The target is a bacterial ABC transporter substrate-binding domain protein.

Target sequence: MIGPKRIICLTEETTELFYLLGIEERIVGISAYTVRPLRAKKEKPKISAFINGNIKRIKELKPDLVIGFSDIQSDLAKNLIAEGLNVLVTNQRTILEIFDTLSLLGSIVGKGNETQKLIEGWKRKLDEIERVYSSKSQPSVFFKNGMNRS

Starting minibinder sequence: QIRFSLRRFLDSEDPKSREGLRAAVKVVAELYKENDMDVDEVRELMDQLKKVLDDEDDEEAFKKIMIKVRRLFIRLLMFEDENN

Folding the sequences together gives this model.
């Protein structure tokens, strides 16, 4: 097993990525705002990133990595570092930077190749959305392949 | 005229186009509805958009909306329909 084994995911993209990669057993806590995947909402401990009491709860989960996002959670990250925890703070701004961040996260958990394949697929989906909305003639749903027709 | 590029707007490091922001929010809102994704976040985003479009002095609110729009697009891209 490569990389951290007890991860707190305070961003929703990280949680969903790790479920898609099949390493959800390494997730020991998630953001209280997590919407996807539904399994994560049901089975993972929830942590509010904005309450000082949450530092104690985070430490009780004994994480070996806490993953957060800088614009919303910088004060929390500072306090977690002061408590001796390993903290990864990401600061992506653009779609391409988000893909780079997801690629980094996949590599950290030893799933770099699998993550690249996912990202390539998501880039193709984005290209399809761009093609449709650049024409503005007929927006269509490329992700929902016939769900309402069954 | 089809001069607006959604991808260029989402990839811009310093986006300032209010029309571009409105277009991006409209796209994500339409696609969330069409995919039966959680529309409460989109509704909240549209409310925040109205405030940003009415108050040009709040650059921090504009940045936060841009981050939310990009994250909603990422979740849209990551969404998998398991009910074929």
């Amino acid at each position: 097993m490569i990389g951290p084994k007890r991860i707190i995911c305070l961003t929703e993209e990280t949680t969903e990525l790790f479920y898609l990669l099949g390493i959800e057993e390494r997730i020991v806590g998630i953001s209280a705002y997590t919407v996807r995947p539904l399994r994560a909402k049901k089975e993972k401990p929830k942590i509010s990133a904005f309450i000082n009491g949450n530092i104690k709860r985070i430490k009780e989960l004994k994480p070996d990595l806490v993953i957060g996002f800088s614009d919303i959670q910088s004060d929390l990250a500072k306090n977690l570092i002061a408590e001796g925890l390993n903290v990864l703070v990401t600061n992506q701004r653009t779609i391409l930077e988000i893909f780079d961040t997801l690629s980094l996260l996949g590599s950290i958990v030893g799933k770099g190749n699998e993550t690249q394949k996912l990202i390539e697929g998501w880039k193709r989906k984005l290209d399809e959305i761009e093609r449709v909305y650049s024409s503005k003639s007929q927006p269509s749903v490329f992700f929902k392949n016939g769900m309402n027709r069954s | 005229q089809i001069r607006f590029s959604l991808r260029r707007f989402l990839d811009s490091e310093d986006p300032k186009s209010r029309e571009g922001l409105r277009a991006a929010v409209k796209v994500v809102a339409e696609l969330y509805k069409e995919n039966d994704m959680d529309v409460d976040e989109v509704r909240e985003l549209m409310d925040q958009l109205k405030k940003v479009l009415d108050d040009e002095d709040d650059e921090e609110a504009f940045k936060k909306i841009m981050i939310k729009v990009r994250r909603l697009f990422i979740r849209l891209l990551m969404f998998e329909d398991e009910n074929n």

All structures and binding effects described here are computed, not measured.

## Step 1: positions 31 and 77

The binder swaps are L to Q at position 31 and L to D at position 77. L31 touches target I129, and L77 sits among target F99, W122, K125 and L126. The variant is predicted to be a far weaker binder than the starting design. No reliable bound structure emerges. Burying a charge at 77 is a plausible cause, though either swap could contribute.

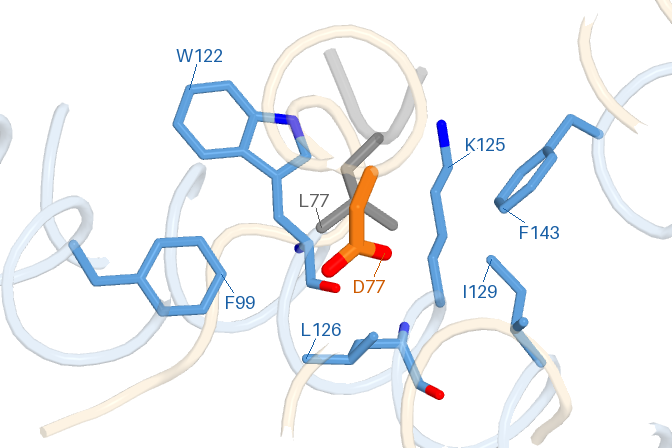
L to D at position 77, overlaid on the earlier pose, with the old side chain gray, the new one orange and target residues including F99 and W122 blue. The close-ups each come from a single predicted structure, whose polar contacts are dashed; the description keeps to bonds found in a majority of the models.

## Step 2: positions 11 and 74

This step makes D to K at position 11 and I to Y at position 74. D11 hydrogen-bonds to the backbone of target L96, and I74 contacts target I95, I98 and F99. The prediction: likely a poorer binder than the starting design. K11 pairs with target D127 and E130, while binder R7 loses its salt bridge to D127. Y74 reaches target E12 and E13, leaving I95 and F99. The binder shifts, apparently trading useful contacts for poorer ones.

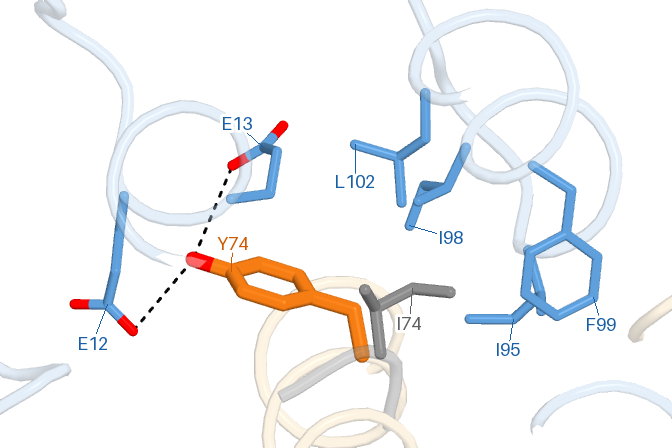
I to Y at position 74, with target E12, E13, I95, I98 and F99.

## Step 3: positions 43 and 77

R to N at position 43 comes with L to F at position 77. R43 has no lasting contact, while L77 lies between target F99 and W122. Carrying both, the binder is greatly impaired in predicted binding relative to the starting design. The pose shifts, F77 touches target I129 instead of F99, and binder L10 loses its backbone bond to target I95. The ring may fit this pocket badly.

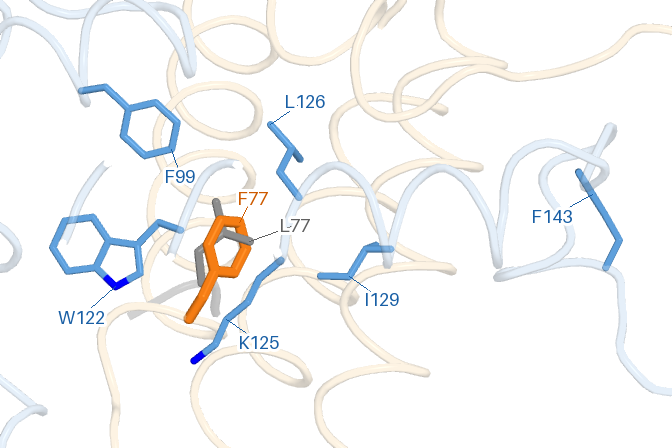
L to F at position 77, with target F99, W122, L126 and I129.

## Step 4: positions 66 and 78

The swaps are M to E at position 66, which has no stable contact, and M to F at position 78, which touches target E16, L17, L20 and W122. The variant's affinity is estimated to be higher than that of the starting design, and it becomes the best design so far. In a shifted pose, F78 keeps those neighbors and adds target E13 and L102, while E66 stays unengaged. Fuller packing of this largely nonpolar pocket may explain the gain, though the swaps are not tested separately here.

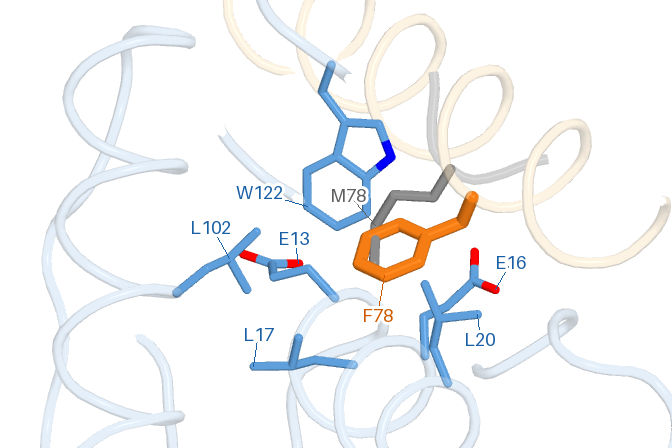
M to F at position 78, with target L17, L20, L102 and W122.

## Step 5: positions 30 and 79

Next are E to S at position 30 and F to L at position 79. E30 hydrogen-bonds to target Y133 and pairs with K136, and F79 rests against target R36. The swaps are predicted to make the binder bind worse than the best design so far. S30 loses both partners, while L79 still touches R36. Serine's short reach or the loss of a flat ring beside arginine could be responsible.

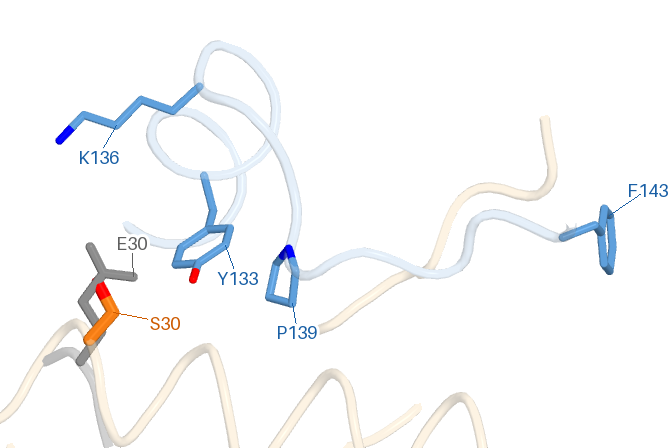
E to S at position 30, with target Y133 and K136.

## Step 6: positions 3 and 81

This step makes R to K at position 3 and D to S at position 81. R3 has no lasting contact, while D81 touches target L20 and hydrogen-bonds to W122. Predicted recognition of the target is better than in the best design so far, so both swaps carry forward. S81 keeps the L20 contact and the hydrogen bond, K3 remains free, and binder R75 gains target V35. A neutral hydroxyl may suit this greasy edge better than a charge, although K3 could also contribute.

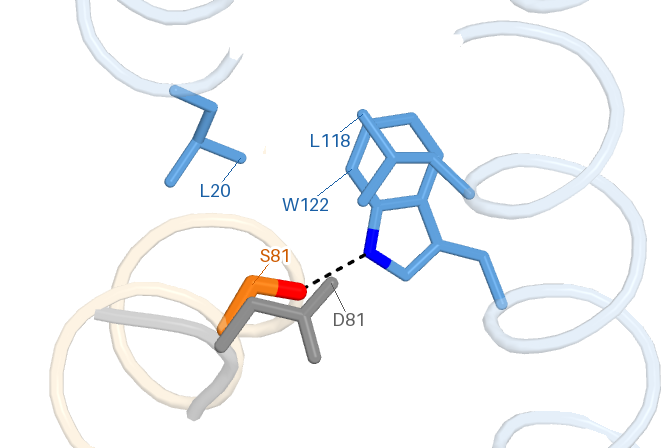
D to S at position 81, with target L20, L118 and W122.

## Step 7: positions 41 and 80

The swaps are E to Q at position 41, which grazes target V35, and E to Q at position 80, which forms a salt bridge with target K125. The variant is modelled as neither stronger nor weaker than the best design so far, and is not kept. Q41 has no stable contact and Q80 only brushes K125, suggesting that the salt bridge adds little.

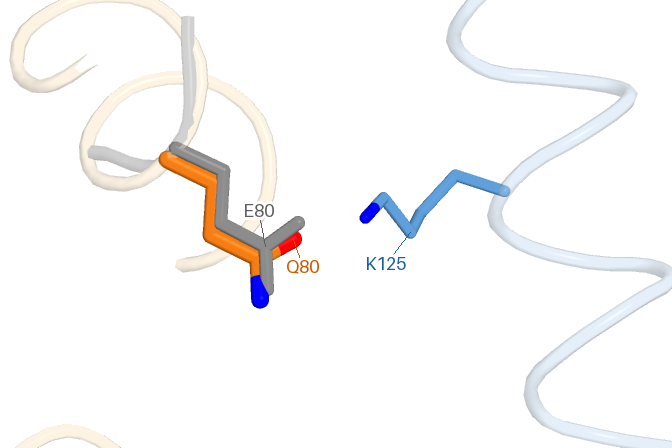
E to Q at position 80, with target K125.

## Step 8: positions 41 and 77

E to Q at position 41 now accompanies L to F at position 77. E41 grazes target V35, and L77 contacts target F99, W122, K125 and L126. The computed result: likely a poorer binder than the best design so far. Q41 is unengaged and F77 keeps the same neighbors, but binder R7 and D11 lose hydrogen bonds. Since Q41 is tolerated in step 7, the bulkier ring is the likelier cause.

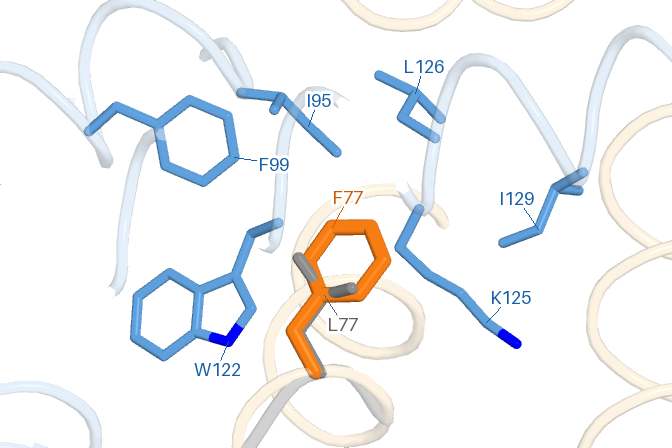
L to F at position 77, with target F99, W122, K125 and L126.

## Step 9: positions 67 and 70

The swaps are I to T at position 67, which leans on target R93, and R to N at position 70, which lies along target T94 and I95. With these, predicted binding is impaired relative to the best design so far. T67 hardly reaches R93, and N70 bonds to that residue's backbone and keeps I95 but loses T94. The new hydrogen bond seems not to repay the lost packing.

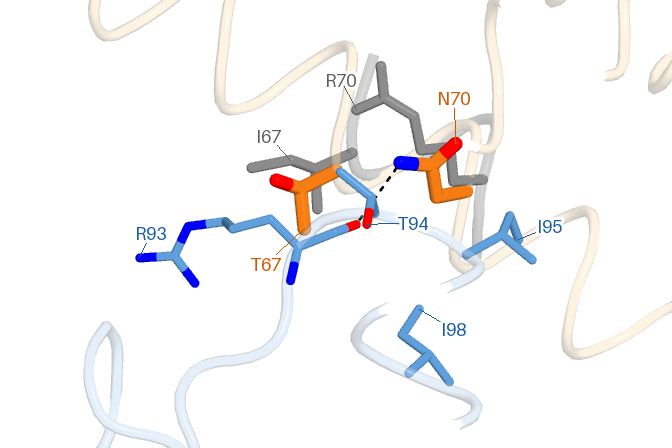
R to N at position 70 and I to T at position 67, with target R93, T94 and I95.

## Step 10: positions 23 and 41

This step combines A to F at position 23 with E to Q at position 41. A23 and E41 only skim target Y133 and V35, respectively. Affinity is estimated to be close to that of the best design so far, which stays in place. F23 settles against Y133 and Q41 has no lasting contact. The added ring contact may be too peripheral to matter.

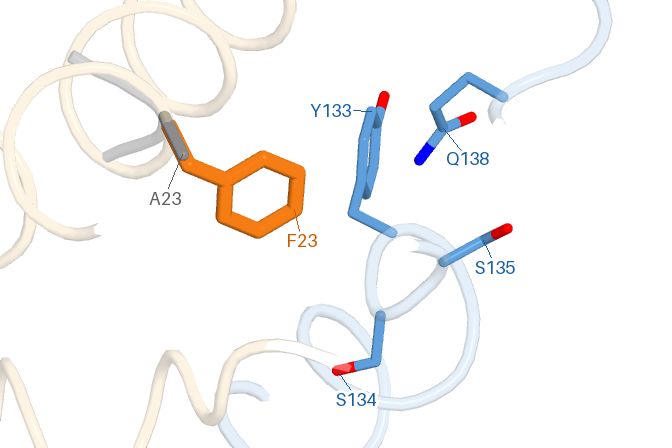
A to F at position 23, with target Y133, S134, S135 and Q138.

## Step 11: positions 23 and 30

A to F at position 23 is paired with E to D at position 30. A23 skims target Y133, and E30 has no stable contact in the best design so far. The swaps are predicted to make that design bind no differently, and are not kept. Both F23 and D30 touch Y133, again suggesting that extra contact there earns little.

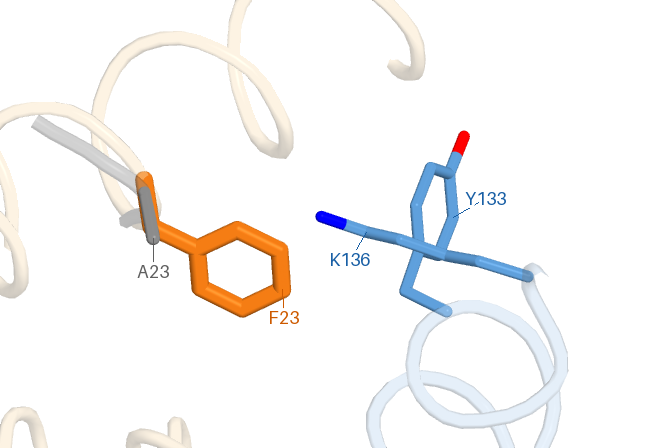
A to F at position 23, with target Y133 and K136.

## Step 12: positions 67 and 77

The swaps are I to T at position 67, beside target R93, and L to F at position 77, among target F99, W122, K125 and L126. Modelled recognition is poorer than in the best design so far. T67 loses R93, and although F77 keeps its neighbors, binder L6, R7 and D11 shed contacts. The larger ring may disturb how the first helix sits, but T67 could share the cost.

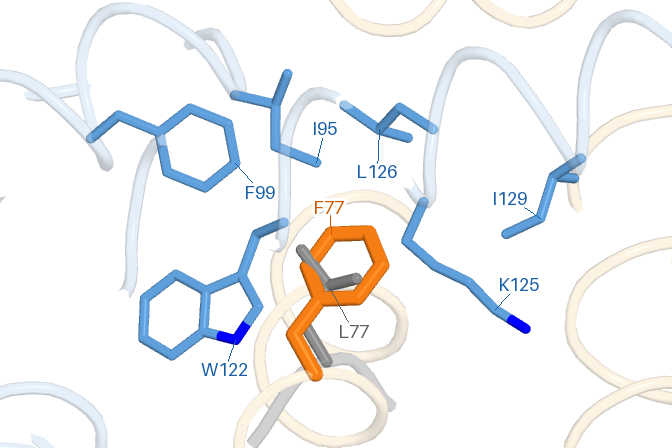
L to F at position 77, with target F99, W122, K125 and L126.

## Step 13: positions 7 and 19

This step makes R to P at position 7 and E to K at position 19. R7 forms a salt bridge with target D127, hydrogen-bonds to K123 and E130, and touches L126. E19 has no lasting contact. The variant is predicted to be far weaker than the best design so far. P7 keeps only L126, K19 stays free, and binder L6 and L10 lose backbone bonds. Proline has neither a charge nor a backbone NH, which probably undoes this network.

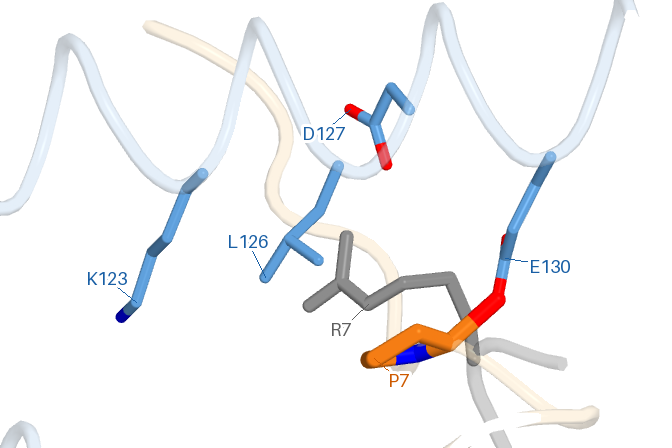
R to P at position 7, with target K123, L126, D127 and E130.

## Step 14: positions 54 and 78

The swaps are D to N at position 54, which has no stable contact, and F to L at position 78, which touches target E13, E16, L17, L20, L102 and W122. The prediction: likely a much poorer binder than the best design so far. N54 remains unengaged, and L78 no longer reaches L17 or L102. As in step 4, the pocket appears to reward a side chain that fills it.

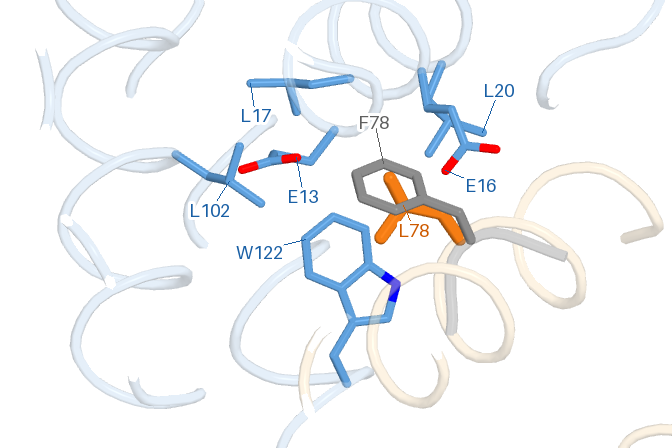
F to L at position 78, with target L17, L20, L102 and W122.

## Step 15: positions 7 and 74

R to E at position 7 comes with I to F at position 74. R7 engages target K123, L126, D127 and E130, and I74 sits on target I95, I98 and F99. Carrying both, the binder is severely impaired in computed binding relative to the best design so far. There is no dependable pose to inspect. Repulsion from the target's acidic residues and crowding at 74 are both plausible.

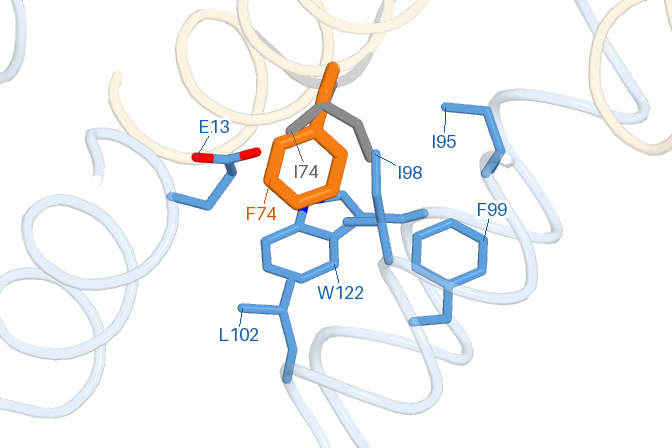
I to F at position 74, with target I95, I98 and F99.

## Step 16: positions 11 and 75

The swaps are D to S at position 11 and R to A at position 75. D11 touches target L96 and bonds through its backbone to T94, while R75 pairs with target E12 and contacts V35 and R36. Affinity is estimated to be far lower than that of the best design so far. S11 keeps only L96, and A75 only R36. Losing the salt bridge probably matters, though its share cannot be separated.

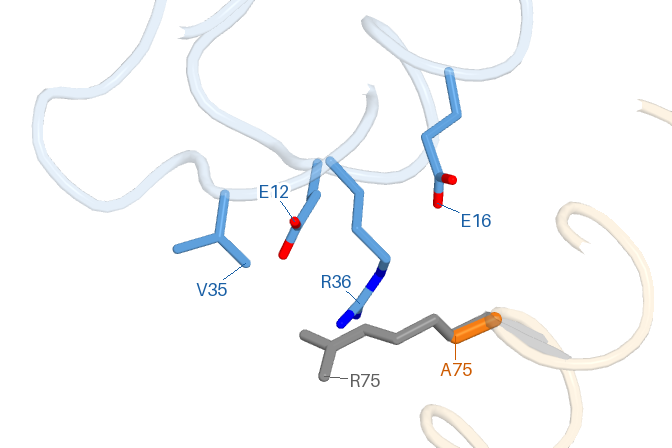
R to A at position 75, with target E12, V35 and R36.

## Step 17: positions 27 and 79

This step makes V to Y at position 27, against target Y133, and F to D at position 79, against target R36. The swaps are predicted to make the binder bind far worse than the best design so far. Y27 adds a hydrogen bond to the backbone of target I129 and D79 pairs with R36, gains that do not explain the result. Hydrogen bonds lost at binder S5, L6 and R7 may outweigh them.

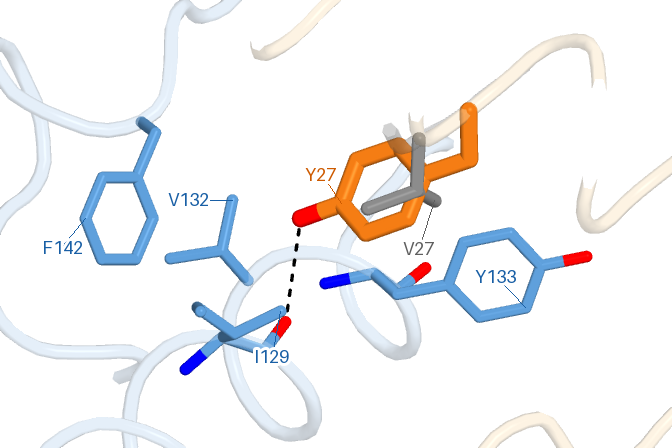
V to Y at position 27, with target I129, V132 and Y133.

## The resulting design

The best design overall comes from step 6 and is predicted to bind far better than the start, with a confidently modelled interface. It carries R to K at position 3, M to E at position 66, M to F at position 78 and D to S at position 81.

Final sequence: QIKFSLRRFLDSEDPKSREGLRAAVKVVAELYKENDMDVDEVRELMDQLKKVLDDEDDEEAFKKIEIKVRRLFIRLLFFESENN

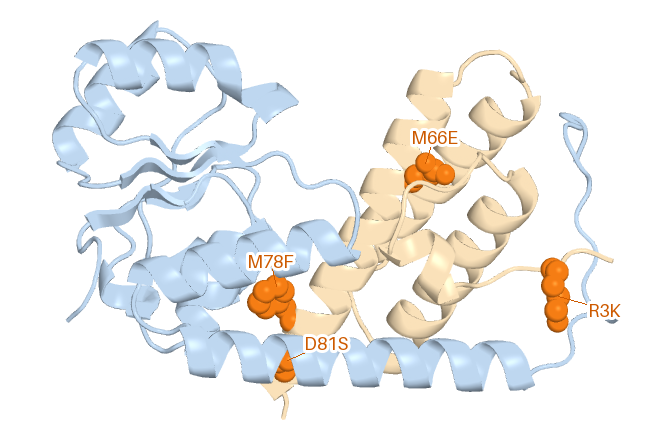
The final complex, with the target pale blue, the binder pale orange and side chains changed from the start as orange spheres.

## What this target wants

The predictions favor closely fitted nonpolar side chains on the binder's fourth helix: isoleucine at 74, leucine at 77 and phenylalanine at 78, reaching target L17 and L102. Around them, they favor I67 and R70 along target R93 to I95, R75 opposite target E12, F79 against target R36, and a small neutral hydrogen-bonding residue at 81. At the start of the first helix, they favor R7 paired with target D127, with backbone NH groups available to target E130 and binder L10 and D11 seated on target T94 to L96.

Predicted binding falls in variants with aromatic rings at 74 or 77, a charge at 77, leucine at 78, proline or glutamate at 7, or shortened side chains at 67, 70 and 75, although each is tested alongside another swap. Extra contact with target Y133 from binder position 23, and the salt bridge from position 80, appear to matter little.